# Antibody Fv variants against DNA-damage-inducible protein I

The target was DNA-damage-inducible protein I from Photobacterium damselae.

Target sequence: MLRIDLQIPKEGAGLPKDGIELIESELDHRIHCRWPDALIRVRRGTNTNLSISGTVKDEKEAISQIIEEMFDEAADWLYVQ

Starting Fv, numbered sequentially along each chain: VH: EVQLVQSGAEVKKPGASVKVSCKASGYTFAVYYMHWVRQAPGQGLEWIGGIFPYDGFTFYRRKFQGRVTMTADTSTSTVYMELSSLRSEDTAVYYCARLRIYGSRLDYWGQGTLVTVSS VL: DVQVTQSPSSLSASVGDRVTITCRSSESISFFSFFNGLSWYLHKPGKAPQLLIYEASKRASGVPDRFSGSGSGTDFTLTISSLQPEDFATYYCQQGDYYTITFGQGTKVEIK

A model of the two together, with the target as the first chain:
Amino acid sequence: MLRIDLQIPKEGAGLPKDGIELIESELDHRIHCRWPDALIRVRRGTNTNLSISGTVKDEKEAISQIIEEMFDEAADWLYVQ
Amino acid sequence: EVQLVQSGAEVKKPGASVKVSCKASGYTFAVYYMHWVRQAPGQGLEWIGGIFPYDGFTFYRRKFQGRVTMTADTSTSTVYMELSSLRSEDTAVYYCARLRIYGSRLDYWGQGTLVTVSS
Amino acid sequence: DVQVTQSPSSLSASVGDRVTITCRSSESISFFSFFNGLSWYLHKPGKAPQLLIYEASKRASGVPDRFSGSGSGTDFTLTISSLQPEDFATYYCQQGDYYTITFGQGTKVEIK
């Protein structure tokens, strides 16, 4: 079972109100297009971390690319002014 | 095209303050960290700190805590760095640089601002 | 706080030489953590630093393919496969963790 855990530091401005919920929603949307049963969790914690488990190397690379593109586009979905 | 244009050279006396500006263009200013890095003569690159213009969040290297203040003006896409209580060892070229948070890298740099502190 | 140490501090080389510079971070760097990275910069007097390599091995736009990066964990390498006259400069590695960054002390590459 594909599992994606993303941790954003508790201290670390640069997120809007409800930023963690926005990140989780956007990640959920982009990942569930291809992996509808993936377990996705975004939380705040002590440091940054990304864990992708329950899959093979080629899928981990594809998922990492999706996450990179998601944050490259952050002005469109996270920092809506 | 991304451009970072800094204010001109400054000459200051010990104990004074200096405020260097960095005007950004060619990208969504508010949503990228802007960092400041300096190089004193004969020394390596030294990170000072950064600001996230969207909410004004700042993080300063411990060495500079208490002497540096960074601000951002989103209406003019300009970041300011003010360094107070200047000493001769603060003589350096000061650079602003844009951080790409993904991969944590400085992809675009300003041209540099020479600050000279002399009696 | 992460410390980053470069080796050597300086080296002398001739045009056409293969040059290798190493960088060691006091903390392990994970490339599946998109907030972290190891980058390399070229810096010449009177000019702004130039990003060469990011995420340990990715070449920045416009950087010649004679520059390559490798490594993982705590140990990283910048290689210049055939040194050109314009490559005599000081090179810095930089570790990043989210919004915080740390530079190595630099490696000066001089003409022999």

All structures and binding effects described here were predicted by computation rather than measured.

## Round 1

Heavy-chain p.Thr28Trp enlarged a small polar residue in CDR-H1. Its original contacts were unknown, because the starting Fv could not be placed reliably on the target. The mutation was predicted to be deleterious and was dropped. The variant's position was also uncertain, leaving no structural explanation.

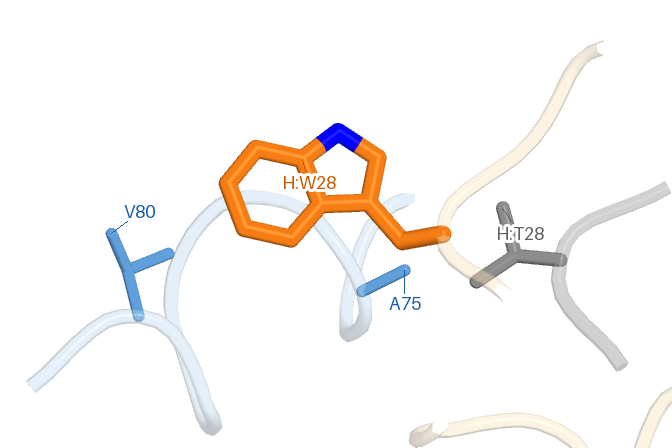
Heavy-chain p.Thr28Trp, with the old side chain in gray, the new one in orange, and target Ala75 and Val80 in blue. Only one of the repeated predictions is pictured each time, with dashes for its possible hydrogen bonds; a bond that most other predictions lack is treated as absent in the text.

## Round 2

Heavy-chain p.Tyr33Arg in CDR-H1 and p.Tyr54Ala in CDR-H2 removed two aromatic rings with undefined partners. The pair scored below the baseline, which remained the starting design. No dependable complex emerged, and neither mutation could be blamed individually.

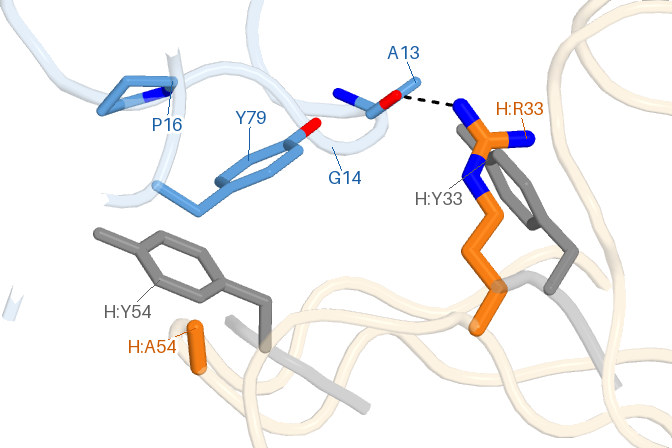
Heavy-chain p.Tyr33Arg and p.Tyr54Ala with target Ala13, Gly14, Pro16 and Tyr79.

## Round 3

Heavy-chain p.Tyr102Arg put a positive charge in CDR-H3, replacing a tyrosine whose contacts were unresolved. It was computed to be unfavorable and was discarded. Placement stayed uncertain, so contacts could not explain the result.

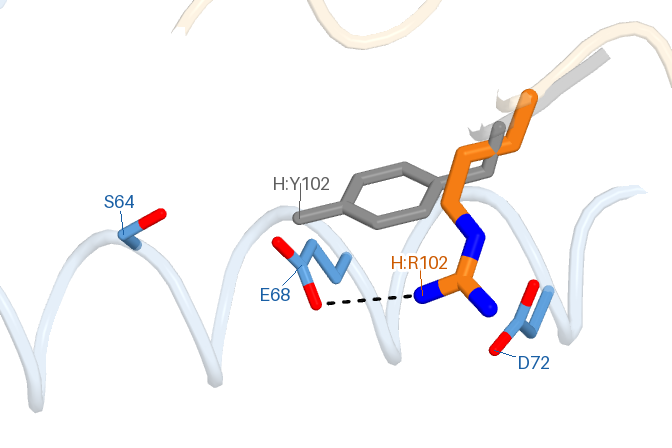
Heavy-chain p.Tyr102Arg with target Ser64, Glu68 and Asp72.

## Round 4

Heavy-chain p.Phe57Arg in CDR-H2 was paired with light-chain p.Tyr98His in CDR-L3. Neither original ring had assignable contacts. The combination was predicted to be damaging, and the baseline stood. Again there was no trustworthy binding geometry, and the two effects could not be separated.

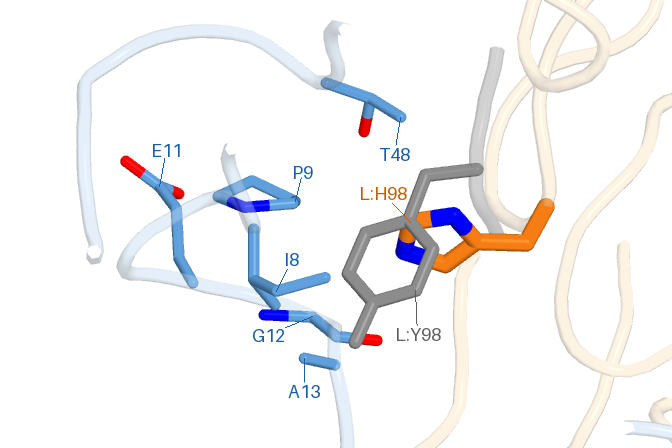
Light-chain p.Tyr98His with target Pro9, Glu11, Gly12, Ala13 and Thr48.

## Round 5

Heavy-chain p.Tyr102Leu exchanged the CDR-H3 tyrosine, still without known partners, for a branched aliphatic residue. The variant scored below the baseline and was set aside. Although it gave no reliable contacts, the result suggested that hydrophobicity alone was insufficient here.

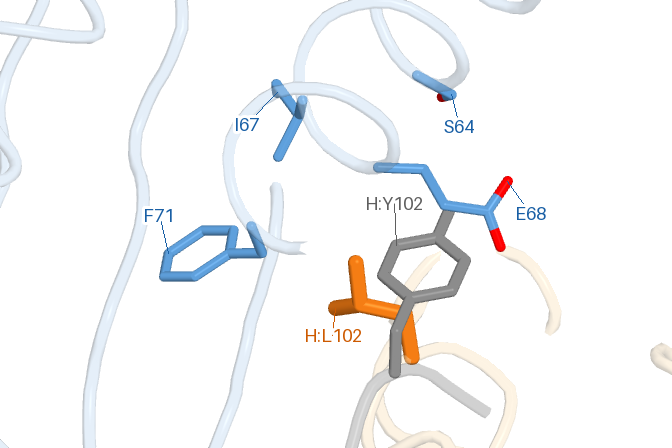
Heavy-chain p.Tyr102Leu with target Ser64, Ile67, Glu68 and Phe71.

## Round 6

Heavy-chain p.Tyr102Phe removed only the hydroxyl from that same tyrosine. This was predicted to be beneficial, and the variant became the baseline.

The complex could now be modelled with some confidence, with heavy-chain Phe102 resting against Ile67 and Glu68 on a target helix. Given the arginine and leucine results, the site probably preferred a flat, nonpolar ring, which can be buried without the cost of stripping water from a hydroxyl.

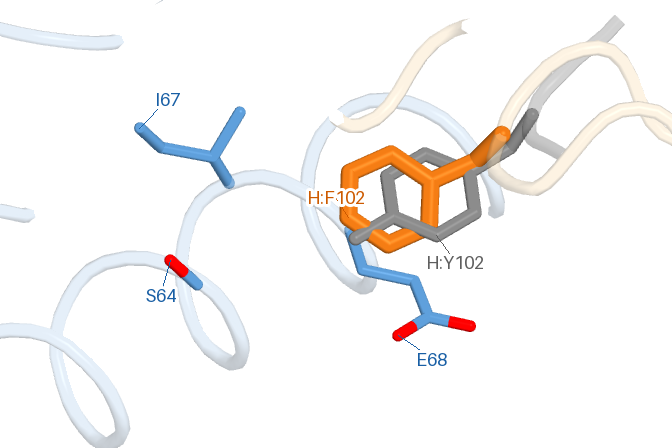
Heavy-chain p.Tyr102Phe with target Ser64, Ile67 and Glu68.

## Round 7

Heavy-chain p.Phe57Lys replaced a CDR-H2 ring that lay against Gly12 in a target loop. The mutation was computed to be favorable and was carried forward.

The lysine formed a salt bridge with target Glu11, and nearby contacts shifted. Heavy-chain Tyr33 moved its hydrogen bond from the backbone of target Ala13 to that of Gly12. Heavy-chain Phe52 traded target Ala13 for Gly14, and heavy-chain Tyr54 gained target Pro16. Charge pairing was the likely benefit. Arginine, also positive, had been tried here only alongside another mutation on an earlier baseline.

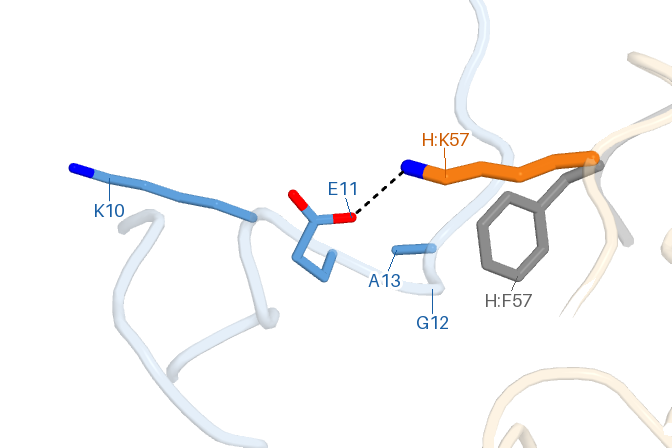
Heavy-chain p.Phe57Lys with target Lys10, Glu11, Gly12 and Ala13.

## Round 8

Light-chain p.Tyr98Ile altered a CDR-L3 residue that leaned on target Pro9 and Ala13. It was predicted to be strongly deleterious and was not kept. The Fv no longer had a well-defined position. Isoleucine branches close to the backbone and may have fitted this loop poorly.

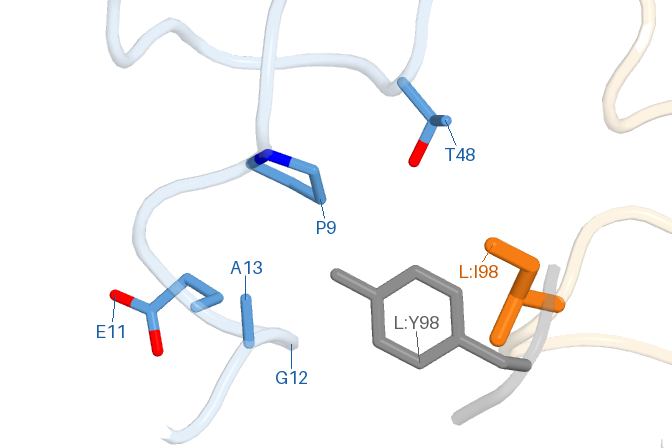
Light-chain p.Tyr98Ile with target Pro9, Gly12, Ala13 and Thr48.

## Round 9

Light-chain p.Phe34Arg and p.Tyr99Val were made together. The CDR-L1 phenylalanine had covered target Leu50, Ile67 and Glu68, while the CDR-L3 tyrosine met target Pro9 and Gly12. The variant scored far below the baseline and was dropped. No convincing complex remained. Lost aromatic packing was a plausible cause, although either mutation could have dominated.

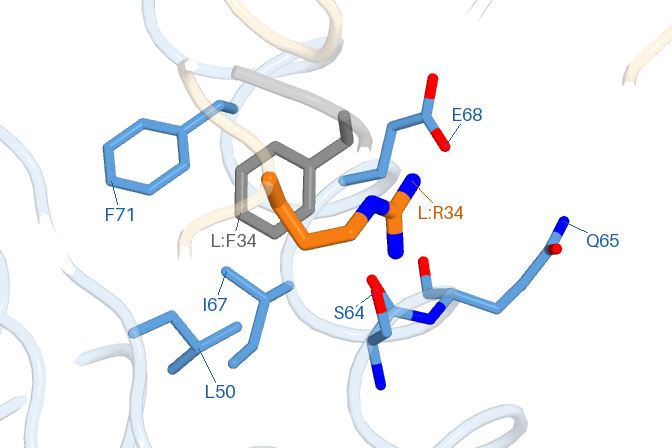
Light-chain p.Phe34Arg, overlaid on the baseline's pose, with target Leu50, Ile67, Glu68 and Phe71.

## Round 10

Heavy-chain p.Tyr54Val shortened a CDR-H2 side chain that touched target Pro16 and Tyr79. Computed to be highly unfavorable, it left the baseline unchanged. The new contacts could not be established, but valine probably lacked the reach to span both target residues.

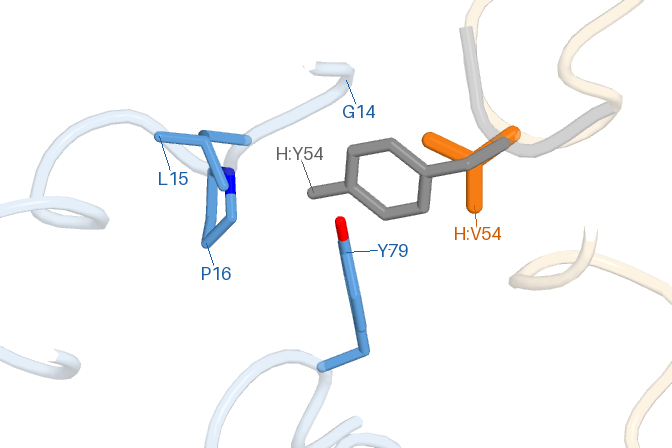
Heavy-chain p.Tyr54Val, superimposed on the baseline's pose, with target Gly14, Leu15, Pro16 and Tyr79.

## Round 11

Light-chain p.Tyr54Arg, in the framework, accompanied light-chain p.Tyr98Glu. The first tyrosine only grazed target Glu68, whereas the second sat against target Pro9 and Ala13. The pair was predicted to be advantageous, and both mutations entered the baseline.

Light-chain Arg54 made a salt bridge with target Glu68, while light-chain Glu98 just brushed target Ala13 and Thr48. Heavy-chain Tyr33 and Phe52 regained their contacts with target Ala13, and light-chain Tyr99 lost target Pro9. The salt bridge may have outweighed the lost packing, but neither mutation was tested alone. A ring at light-chain position 98 was evidently dispensable in this combination.

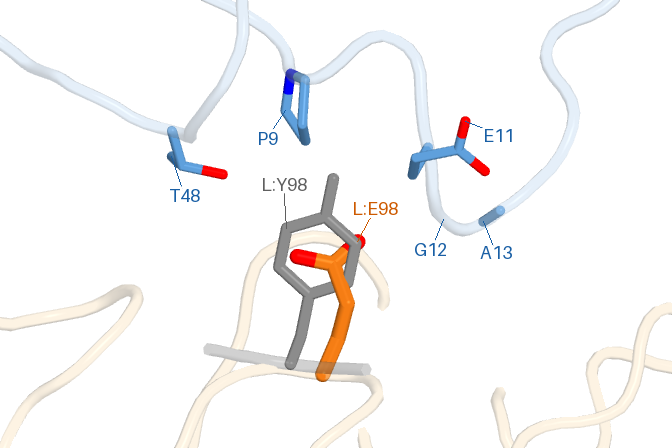
Light-chain p.Tyr98Glu with target Pro9, Glu11, Ala13 and Thr48.

## Round 12

Heavy-chain p.Phe102Asp replaced the CDR-H3 ring, which by now nestled against target Ile8 and Phe71. The mutation was predicted to be severely damaging and was rejected. The binding geometry became uncertain, plausibly because a short, charged carboxylate was a poor partner for these nonpolar residues.

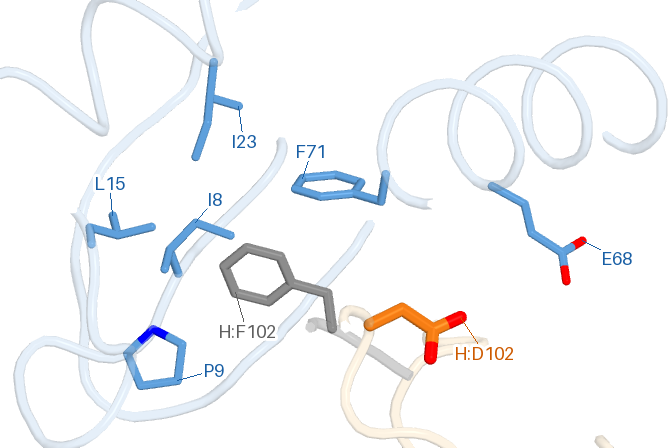
Heavy-chain p.Phe102Asp with target Ile8, Leu15, Ile23 and Phe71.

## Round 13

Heavy-chain p.Phe59Asn and p.Phe102Ile removed a CDR-H2 ring lying on target Gly12 and the CDR-H3 ring contacting target Ile8 and Phe71. Together they scored far below the baseline, and neither was retained. The variant could not be positioned with confidence. The result agreed with a preference for phenylalanine at heavy-chain position 102, though the asparagine could also have been responsible.

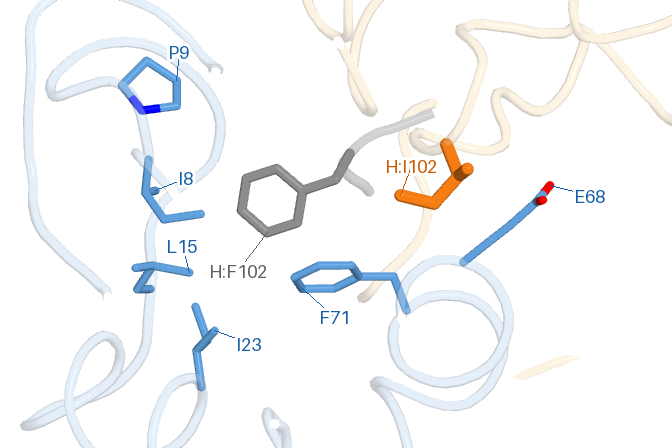
Heavy-chain p.Phe102Ile, laid over the baseline's pose, with target Ile8, Leu15, Ile23 and Phe71.

## Round 14

Heavy-chain p.Tyr54Phe took the hydroxyl from a ring that now contacted target Gly14 and Tyr79. It was computed to be strongly unfavorable, so the tyrosine stayed.

The phenylalanine touched target Pro16 and Tyr79, while heavy-chain Arg100 lost its packing against target Phe71. Together with the valine result, this suggested that the hydroxyl mattered. No hydrogen bond had been assigned to it, however, and the contacts did not explain so large a penalty.

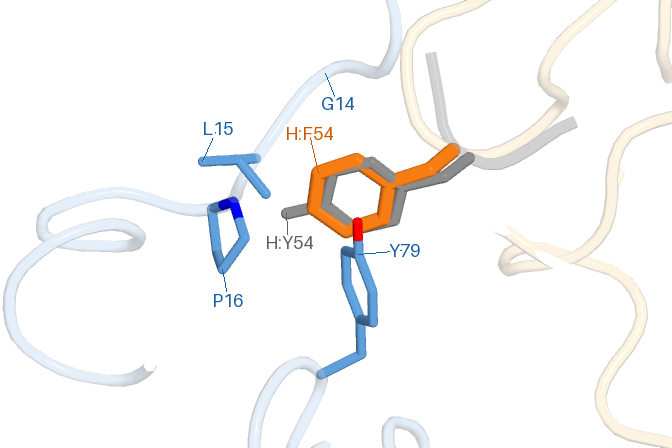
Heavy-chain p.Tyr54Phe with target Gly14, Leu15, Pro16 and Tyr79.

## Round 15

Heavy-chain p.Ile101Tyr enlarged a CDR-H3 residue that sat against target Ala13 and Tyr79. The change was predicted to be highly deleterious and was not adopted.

The tyrosine reached target Leu15 and Phe71 instead. Heavy-chain Lys57 gained a hydrogen bond to the backbone of target Glu11, and heavy-chain Phe102 added target Leu6 and Thr48. Meanwhile, heavy-chain Tyr33 lost its hydrogen bond to target Ala13, and heavy-chain Val31 and Arg100 lost target Ala75 and Phe71, respectively. The added bulk probably disturbed its neighbors more than the new contacts could repay.

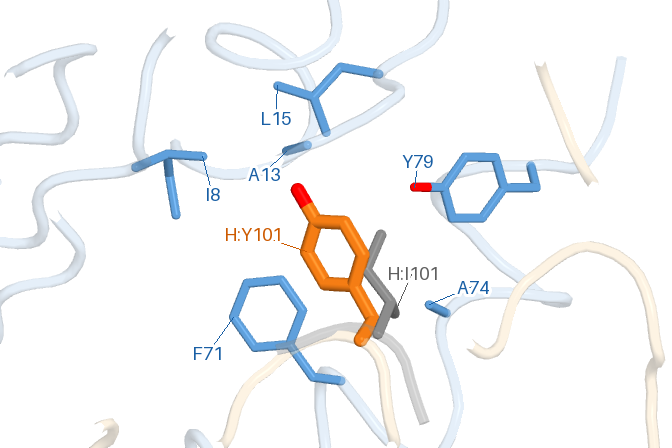
Heavy-chain p.Ile101Tyr with target Ala13, Leu15, Phe71 and Tyr79.

## The best design

The round 11 variant was the best overall, carrying heavy-chain p.Phe57Lys and p.Tyr102Phe with light-chain p.Tyr54Arg and p.Tyr98Glu. It scored far above the start, and its interface was predicted with moderate confidence.

Final sequence: VH: EVQLVQSGAEVKKPGASVKVSCKASGYTFAVYYMHWVRQAPGQGLEWIGGIFPYDGKTFYRRKFQGRVTMTADTSTSTVYMELSSLRSEDTAVYYCARLRIFGSRLDYWGQGTLVTVSS VL: DVQVTQSPSSLSASVGDRVTITCRSSESISFFSFFNGLSWYLHKPGKAPQLLIREASKRASGVPDRFSGSGSGTDFTLTISSLQPEDFATYYCQQGDEYTITFGQGTKVEIK

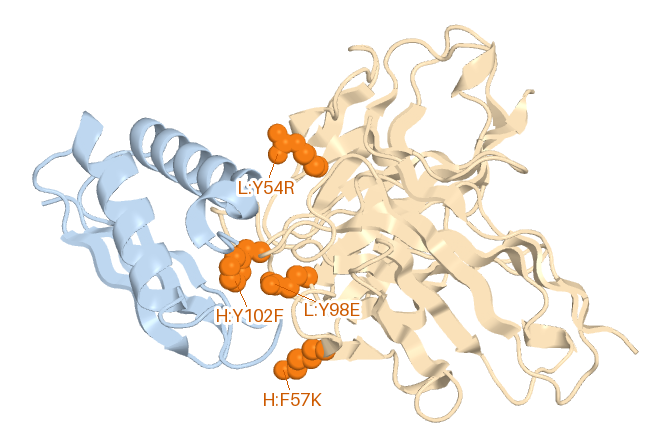
The whole final complex, with the target in pale blue, the binder in pale orange, and side chains differing from the start as orange spheres.

## What this target wanted from a binder

The predictions favored a nonpolar CDR-H3 core, with heavy-chain Phe102 against target Ile8 and Phe71, and heavy-chain Ile101 against target Ala13 and Tyr79. Aromatic residues lined the target loop from Glu11 to Gly14: heavy-chain Tyr33, Phe52, Tyr54 and Phe59, and light-chain Tyr99. Of these, only heavy-chain Tyr54 was tested alone. Light-chain Phe32, Phe34 and Phe35 covered the patch around target Leu50.

The models also favored positive side chains opposite the target's acids. Heavy-chain Lys57 paired with target Glu11, and heavy-chain Arg100 with target Glu68 and Asp72. Heavy-chain Arg105 and light-chain Arg54 and Lys58 also converged on target Glu68, where nearby light-chain Glu55 remained an untested source of possible repulsion.

The predictions argued against charged, aliphatic or hydroxyl-bearing replacements for heavy-chain Phe102, bulky rings at heavy-chain positions 28 and 101, and isoleucine at light-chain position 98. They also warned against treating tyrosine and phenylalanine as interchangeable: heavy-chain position 102 favored the bare ring, whereas heavy-chain position 54 strongly favored keeping the hydroxyl.